# A helical minibinder against a Pseudomonas VOC family protein

The target is a VOC family protein from Pseudomonas, possibly a single domain of it. All structures here are computed, and each statement about binding is a prediction drawn from a modeled interface rather than a measurement.

Target sequence: MHLDHANIVTPDLDRTVRFFTDVLGFTTGPRPDFRVPGYWLYSAGRPVIHLTQATLTLPAGKMSPRIDHIAVRVADLDEWTALLGRLKSHNIEYQLNARNDGNDTQLWVALAAGVTIEIIVANETL

Starting binder, 70 residues: SREEFERRRRNFERFKRLAFQSGDQDLIQVAFEMNAVFNDYLEGEMSDEDFEALYRQFYERFYRPYVEEQ

In silico complex, binder last:
């Protein structure tokens, strides 16, 4: 299991993407055709930062960028099956769904109120 | 009011369940944004006026079309 990406929701997408590209040296690249404006930011050929434009807004200056969630990736079926077993044995509720792009199965689990972890596995692995 | 707050909380929880079940990543993001709004408000980090404005946007743009019109 390894860290796959962090998701950042920002009220100012253009300024936020320029920070990652111009200051931190990330590059933009392929992103699924989501309706919410955003960028996937690549490092070493992988899209490790996902930026999206905030959908809910307040007057300028009243909102800031926030780290929305992190995602971890499970590489094989044995690891995935063991994870599901541990979630059940620890009485942890979770939500499963396929992504609308069809490539991954997502598992959403709450670490705490307002803190969610995404856990992903490629559909071809299942 | 407290009654209105609890009703809005129940509406949001219903939207959140439907968004996760749908697999629609755009709706899932709205659920996360509104979740953060509720948490900030409950922790005293958001004014009543700002909470009202954000909830109204959520309700008219997402709750009504995707929950009430199904």
């Amino acid at each position: 299991m390894h860290l796959d990406h962090a998701n950042i929701v920002t009220p100012d997408l253009d300024r936020t993407v320029r920070f990652f590209t111009d200051v931190l040296g990330f590059t933009t690249g392929p992103r699924p055709d989501f309706r919410v404006p955003g960028y996937w930011l690549y490092s070493a050929g992988r899209p490790v930062i996902h930026l999206t434009q905030a959908t809910l807004t307040l007057p300028a200056g009243k909102m800031s960028p926030r780290i929305d969630h992190i995602a971890v990736r499970v590489a094989d079926l044995d690891e995935w099956t063991a994870l599901l077993g541990r979630l059940k044995s620890h009485n942890i509720e979770y939500q499963l769904n396929a992504r609308n792009d069809g490539n991954d199965t997502q598992l959403w689990v709450a670490l705490a109120a307002g803190v969610t972890i995404e856990i992903i596995v490629a559909n071809e692995t299942l | 009011s407290r009654e209105e707050f609890e009703r809005r909380r129940r509406n949001f929880e219903r939207f959140k369940r439907l968004a996760f079940q749908s697999g629609d990543q755009d709706l899932i993001q709205v659920a996360f944004e509104m979740n953060a709004v509720f948490n900030d408000y409950l922790e005293g980090e958001m004014s009543d006026e700002d909470f009202e404005a954000l909830y109204r946007q959520f309700y008219e743009r997402f709750y009504r079309p995707y929950v009430e019109e199904q």

The binder lays helix 2 across the target's strands, near Val9, Asp68 and Trp108, while helix 3 covers the target loop from Thr55 to Leu58. Helix 1 contributes Phe20, and binder Asp24 and Asp26 pair with target Arg35. Each trial makes one or more replacements in the template, the best design so far.

## Helix 2 and the surface around target Trp108

Trial 1 combines I28M, F32N, A53I and F62H. Binder Ile28 rests on target Trp108, and Phe32 on target Asp68, Trp108 and Thr116. Binder Ala53 grazes target Leu58, and Phe62 lies against target Thr55. The set is expected to enhance affinity and becomes the template. Met28 stays on the tryptophan, Asn32 hydrogen bonds to Asp68 and Thr116, Ile53 meets Leu58 more fully, and His62 makes only light contact. An amide may suit the polar patch better than a phenyl ring, though no replacement can be credited alone.

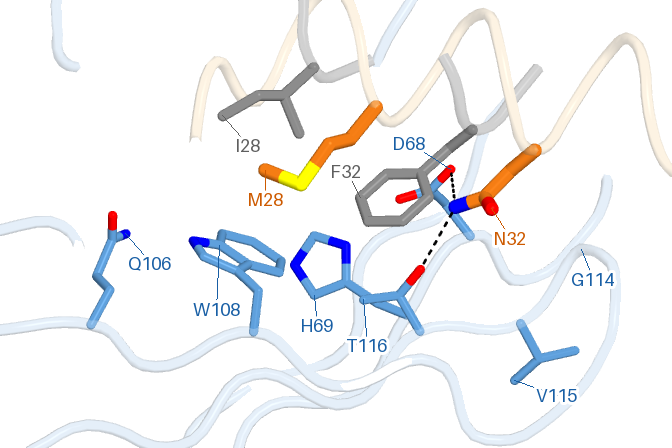
F32N and I28M near target Asp68, Trp108 and Thr116, with old side chains gray, new ones orange and target residues blue. The close-ups each come from a single predicted structure, whose polar contacts are dashed; the discussion ignores those that don't recur across predictions.

Trial 2 makes F20W, D26N, E33D and A36G. In the template, Phe20 touches target Thr116, Asp26 engages target Arg35 and Val36, and Ala36 meets target Arg66. Binder Glu33 lies against target Val9 and Ala54 and hydrogen bonds to the backbone of target Thr55 and Leu56. A large drop in affinity is expected. Trp20 finds target Trp108, but Asn26 loses its hydrogen bond and Gly36 its contact. The shorter Asp33 pairs with Arg66, gives up the Leu56 backbone bond and sits near the like charge of target Asp68, all suggesting that reach matters here.

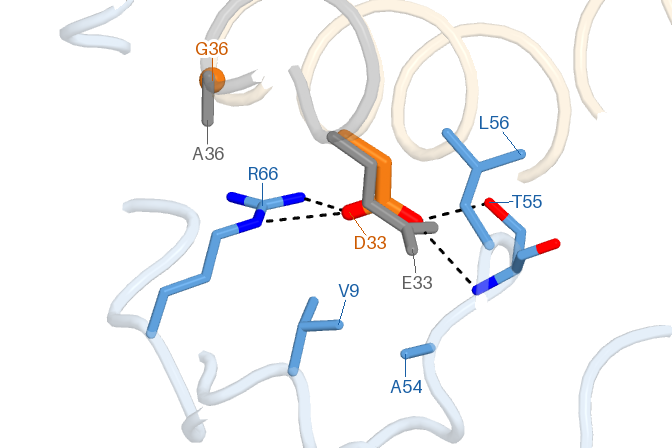
E33D and A36G with target Val9, Thr55, Leu56 and Arg66.

Trial 3 tests F20W, Q25K, N32P and N35T. Binder Phe20 contacts target Thr116, Gln25 target Phe34 and Trp108, and Asn35 target Gly114, while Asn32 bonds to target Asp68 and Thr116. These replacements are expected to reduce affinity sharply, and no reliable bound arrangement emerges. Proline cannot make the asparagine's hydrogen bonds and probably distorts helix 2.

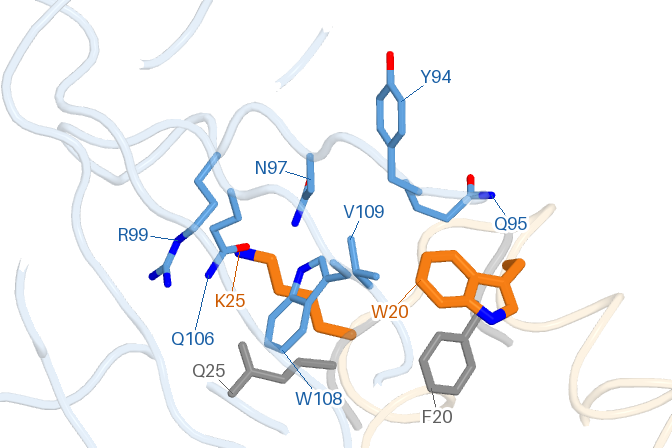
Q25K and F20W laid onto the template's pose, near target Gln95, Gln106 and Trp108.

Trial 4 brings together F20W, M28G, D50F and F58R. Binder Phe20, Met28 and Phe58 touch target Thr116, Trp108 and Leu56, respectively, and Asp50 lies by target Leu58 and pairs with target Lys62. Predicted affinity falls steeply, and the binder's placement is uncertain. Removing the methionine side chain, erasing a salt bridge and putting a charge beside leucine could each contribute.

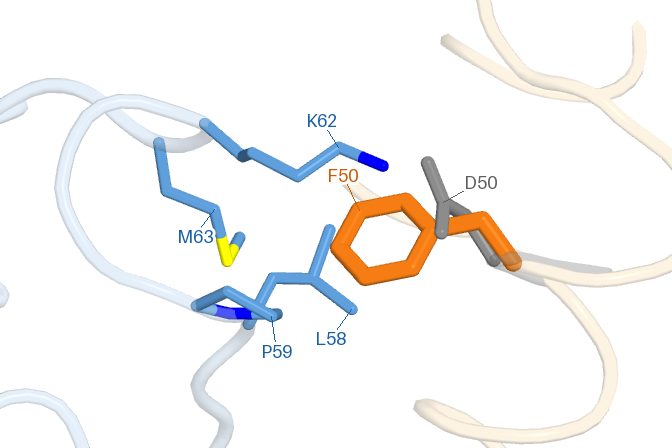
D50F laid onto the template's pose, beside target Leu58, Lys62 and Met63.

Trial 5 introduces Q25I, N32I, N35V and I53F. Binder Gln25 sits against target Phe34 and Trp108, Asn32 bonds to target Asp68 and Thr116, Asn35 meets target Gly114, and Ile53 meets target Leu58. Much weaker binding is expected, with no dependable model of the complex. Ile32 cannot hydrogen bond through its side chain, and several beta-branched residues may also destabilize helix 2.

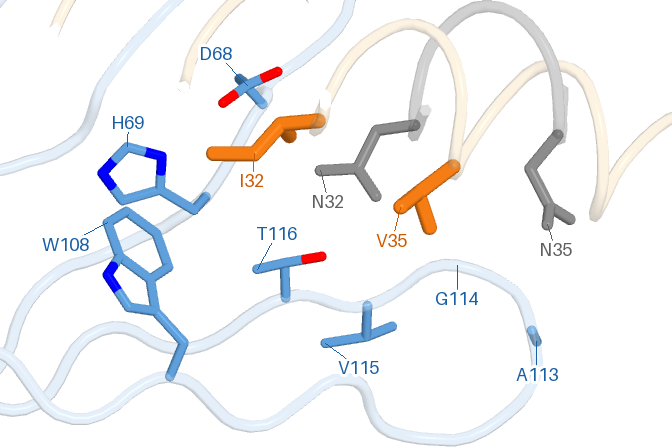
N32I and N35V near target Asp68, Gly114 and Thr116.

Trial 6 makes only Q21E, where the binder's glutamine brushes target Gln95. Affinity is expected to stay about level, and the template is retained. Glu21 lightly touches target Gln95 and Asn97, apparently too peripheral for its charge to matter.

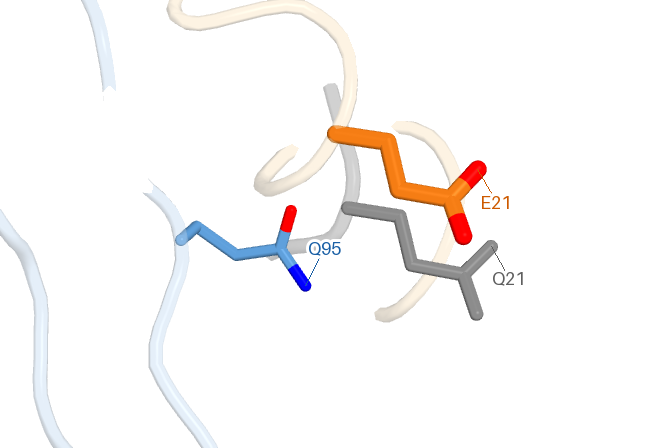
Q21E beside target Gln95.

## Helices 2 and 3 along the target's Thr55 to Arg66 stretch

Trial 7 applies I53M, L54E, Q57D and R61G to helix 3. Binder Ile53 touches target Leu58, and Leu54 nestles among target Leu56, Thr57, Leu58 and Met63. Binder Gln57 and Arg61 bond to the backbone of target Thr57 and Thr55, respectively. The combination is expected to reduce affinity greatly and yields no trustworthy docking. It likely disturbs both the nonpolar and the polar hold on this loop.

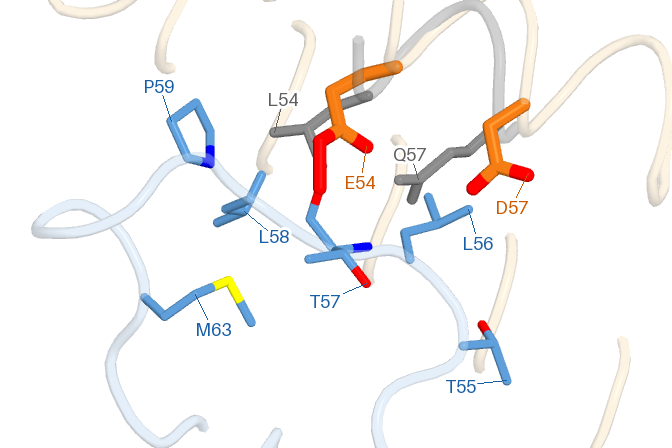
L54E and Q57D along target Leu56, Thr57, Leu58 and Met63.

Trial 8 makes Q25M, M28K, N35L and Q57K. Binder Gln25 and Met28 share target Trp108, with Gln25 also on target Phe34. Binder Asn35 meets target Gly114, and Gln57 bonds to the target's Thr57 backbone. The expected loss of affinity is large. Met25 and Lys57 preserve the old contacts, Lys28 adds a bond to target Asn97, and Leu35 only skims Gly114. Binder Val30 and Arg61 both lose target Thr55, so a loosened hold on the loop may outweigh the added bond.

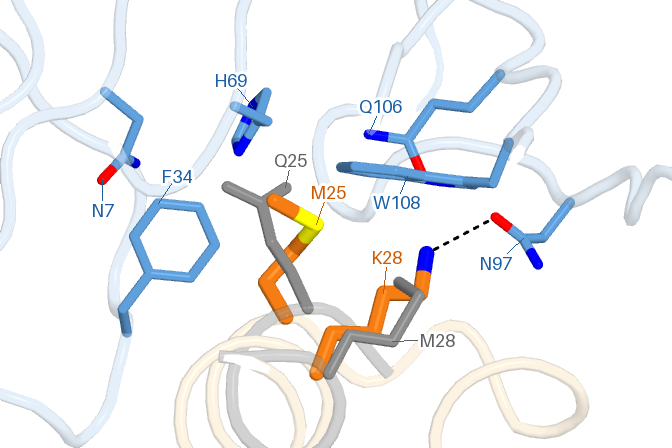
Q25M and M28K near target Phe34, Asn97 and Trp108.

Trial 9 tests A36Q, at a binder alanine resting against target Arg66. No appreciable change in affinity is expected, so the template stands. Gln36 keeps the contact and hydrogen bonds to the arginine, a gain perhaps offset by the cost of ordering a flexible side chain.

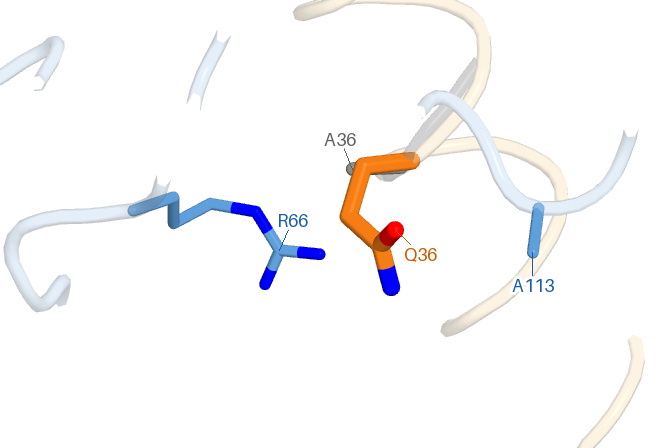
A36Q with target Arg66 and Ala113.

Trial 10 makes F58P, where the binder's ring lies on target Leu56. This replacement is expected to reduce affinity substantially. Pro58 still touches the leucine, but binder Met34 loses it and Val30 loses target Thr55, despite new hydrogen bonds from binder Phe20 and Gln25. Proline probably bends helix 3 and leaves less bulk to enclose the loop.

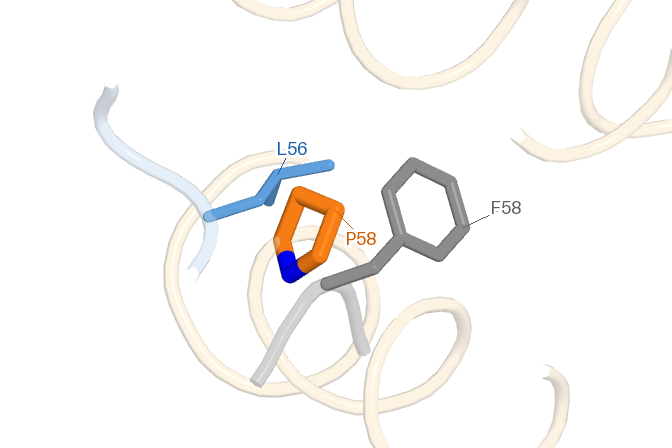
F58P against target Leu56.

Trial 11 isolates L54E, replacing the binder leucine that contacts target Leu56, Thr57, Leu58 and Met63. Expected affinity drops sharply, and the binder has no well-defined position. Burying a carboxylate in this largely nonpolar patch is likely costly, and this replacement could by itself account for trial 7.

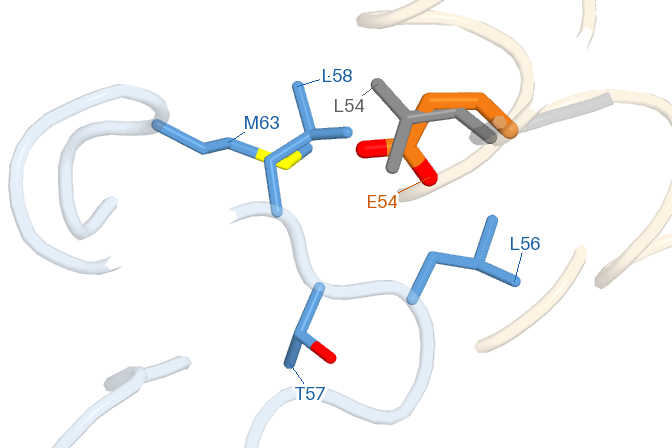
L54E among target Leu56, Thr57, Leu58 and Met63.

## Helix 2 and the target loops on either side

Trial 12 makes N35E, where the binder's asparagine lies against target Gly114. It is expected to enhance affinity, and Glu35 joins the template. The glutamate covers target Ala113 as well as Gly114, binder Asn39 also reaches Ala113, and binder His62 gains a hydrogen bond to target Thr55. No salt bridge appears. Glutamate's reach and helix preference may help, although leucine also favors helices and made little contact here in trial 8.

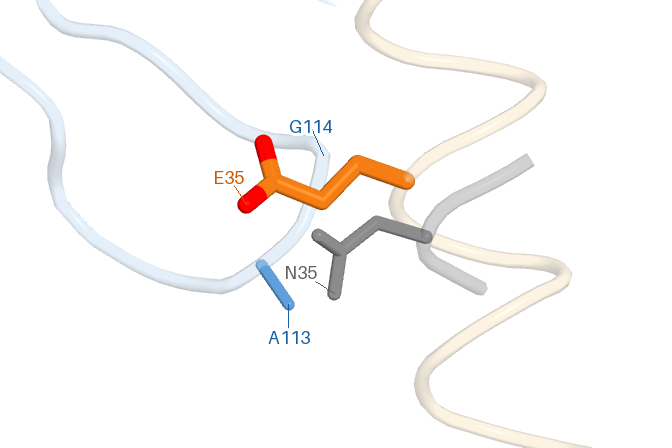
N35E beside target Ala113 and Gly114.

Trial 13 tests Q29Y. Binder Gln29 fits against target Val9 and Asp68 and hydrogen bonds to target Thr52 and the backbone of target Gln53. The prediction is a large reduction in affinity. Tyr29 bonds to target Asn7 and touches Thr52 but loses the original hydrogen bonds, while binder Val30, Asn32 and Asn39 shed contacts. The rigid ring seems a poor fit for a site that a slender amide satisfies.

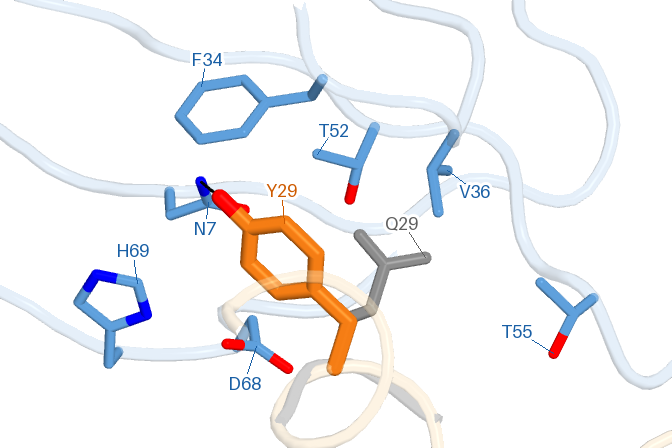
Q29Y near target Asn7, Thr52 and Asp68.

Trial 14 combines D24S, Q25S, E33L and L54K. Binder Asp24 pairs with target Arg35, Gln25 touches target Phe34, Glu33 bonds to target Thr55 and Leu56, and Leu54 fills the patch by target Leu58 and Met63. Affinity is expected to fall greatly, and the bound arrangement cannot be modeled reliably. Leu33 cannot accept the loop's hydrogen bonds, and Lys54, like glutamate earlier, puts charge into a nonpolar site. Either could be damaging.

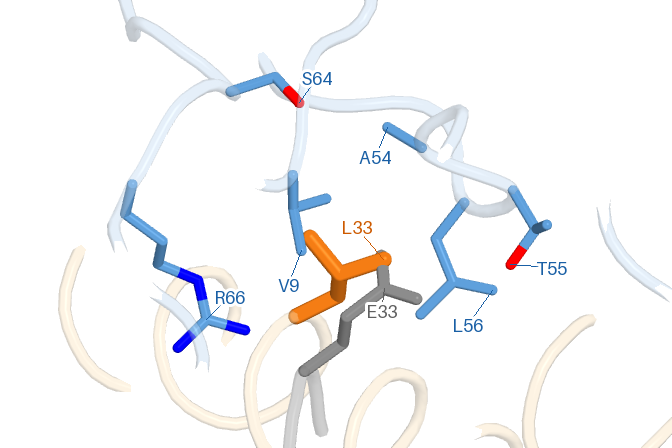
E33L with target Val9, Thr55, Leu56 and Arg66.

Trial 15 makes Q25R, M28I, V30M and D50Y. Binder Gln25, Met28 and Val30 rest on target Phe34, Trp108 and Thr55, respectively, and Asp50 touches target Leu58 and pairs with target Lys62. Together they are expected to reduce affinity markedly. Arg25 adds a bond to target His50 and Ile28 keeps the tryptophan, but Met30 makes only glancing contact and Tyr50 forfeits the salt bridge. Binder Phe58 also leaves target Leu56, suggesting a poorer fit around the loop.

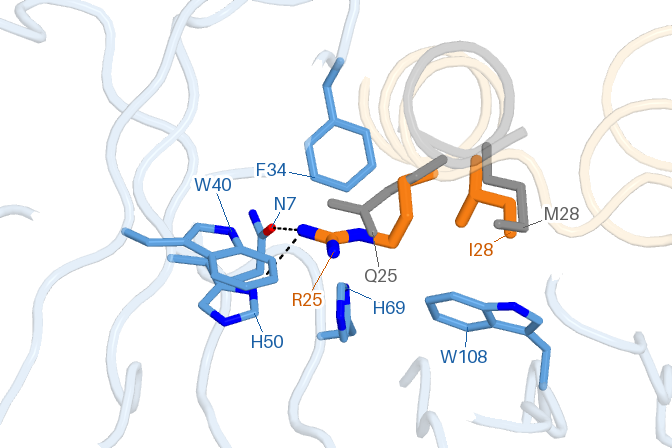
Q25R and M28I near target Phe34, His50 and Trp108.

## The rim and the polar contacts of helix 2

Trial 16 makes E52Q, at a helix 3 position with no persistent target contact. A large decrease in affinity is expected. Gln52 also stays clear of the target. Elsewhere, binder Asn32 trades target Gly114 for a bond to Thr116, Asn39 leaves target Ala113, and His62 loses its bond to target Thr55. The contacts do not explain why this remote replacement matters so much.

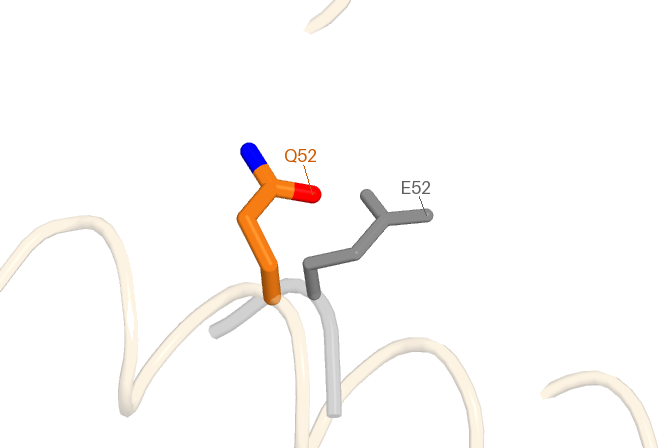
E52Q, with no target residue near enough to be drawn.

Trial 17 introduces Q25L, V37L, D50E and Q57L. Binder Gln25 contacts target Phe34, Val37 grazes target Leu56, Asp50 lies by target Leu58 and pairs with target Lys62, and Gln57 bonds to the target's Thr57 backbone. Binding is expected to be far weaker, and no credible placement results. Leu57 cannot make that backbone bond, but its share of the loss is unknown.

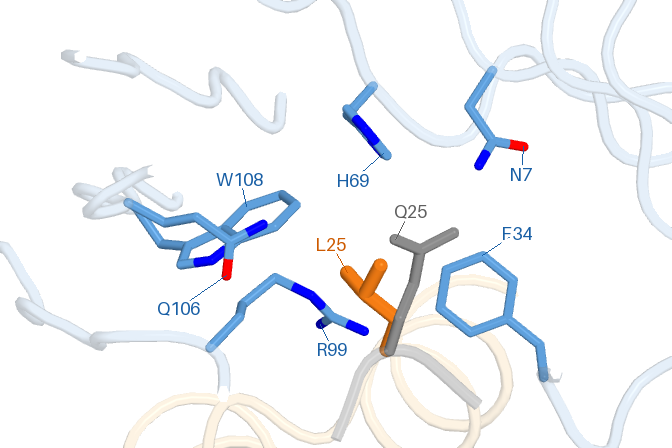
Q25L near target Phe34, Gln106 and Trp108.

Trial 18 tests Q21R, D24Y, D26K and Q29K. Binder Gln21 skims target Gln95 and Asn97, Asp24 and Asp26 both pair with target Arg35, and Gln29 bonds to target Thr52 and Gln53. The set is expected to reduce affinity, though less severely than the other losses so far. Arg21 stays peripheral, Tyr24 loses contact, Lys26 retains only target Val36, and Lys29 touches target Thr52 and Asp68 without the hydrogen bonds. Losing the acids that face Arg35 plausibly contributes.

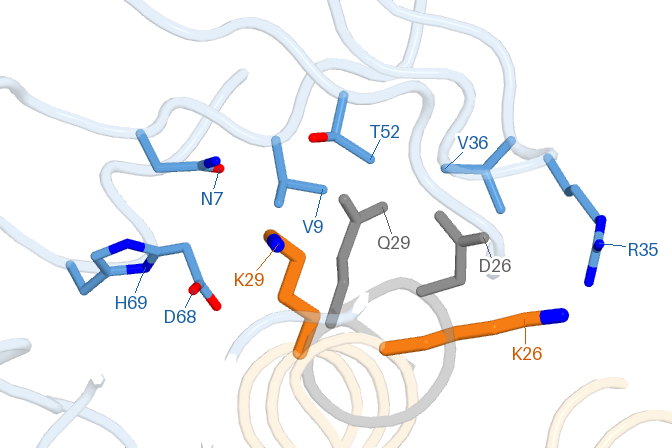
Q29K and D26K near target Arg35, Val36, Thr52 and Asp68.

Trial 19 makes E33N alone. Binder Glu33 lies against target Val9 and Ala54 and bonds to the hydroxyl of target Thr55 and the backbone of target Thr55 and Leu56. Expected affinity is greatly reduced. Asn33 merely brushes these residues, and binder Gln29 loses its Val9 contact and its bond to target Gln53. Together with the aspartate and leucine variants, this suggests that the site needs both glutamate's length and its carboxylate.

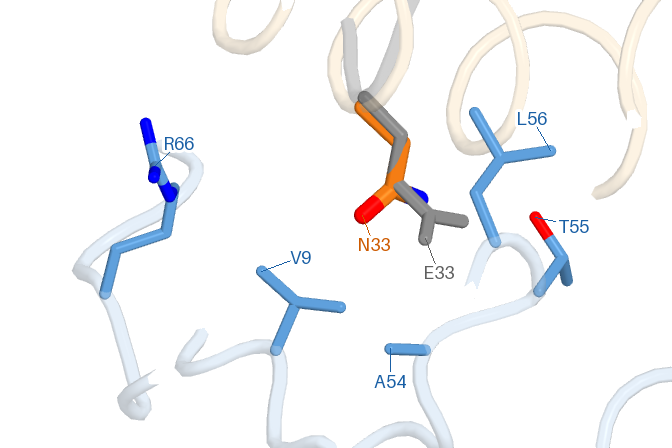
E33N with target Val9, Ala54, Thr55 and Leu56.

## The resulting interface

The best design is the template from trial 12, carrying I28M, F32N, N35E, A53I and F62H. It has a confidently modeled interface and is expected to bind more tightly than the start.

Final sequence: SREEFERRRRNFERFKRLAFQSGDQDLMQVANEMEAVFNDYLEGEMSDEDFEILYRQFYERHYRPYVEEQ

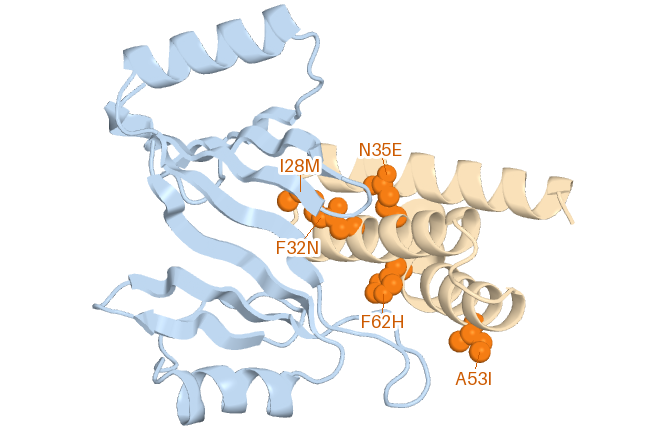
The whole final complex, with the target pale blue, the binder pale orange and side chains that differ from the start as orange spheres.

The predictions favor a binder that holds the target's Thr55 to Leu58 loop with both polar and nonpolar side chains. Binder Glu33 supplies a long carboxylate for the loop's backbone, Gln29 an amide for neighboring target Thr52 and Gln53, and Leu54 and Phe58 hydrophobic cover for target Leu56. Single replacements support each of these positions. Glutamate is also favored over asparagine at binder position 35, beside target Ala113 and Gly114.

Evidence from grouped replacements is less direct. It favors binder Asn32 facing target Asp68, Met28 on target Trp108, acids at binder positions 24, 26 and 50 facing target Arg35 and Lys62, and hydrogen bond donors at 57 and 61. Binder positions 21 and 36 tolerate glutamate and glutamine, respectively, without predicted gain, while Glu52 is favored over glutamine for unclear reasons. The predictions argue against proline within the contacting helices, charge at binder position 54, a bulky ring at 29, and a shorter or nonpolar side chain at 33.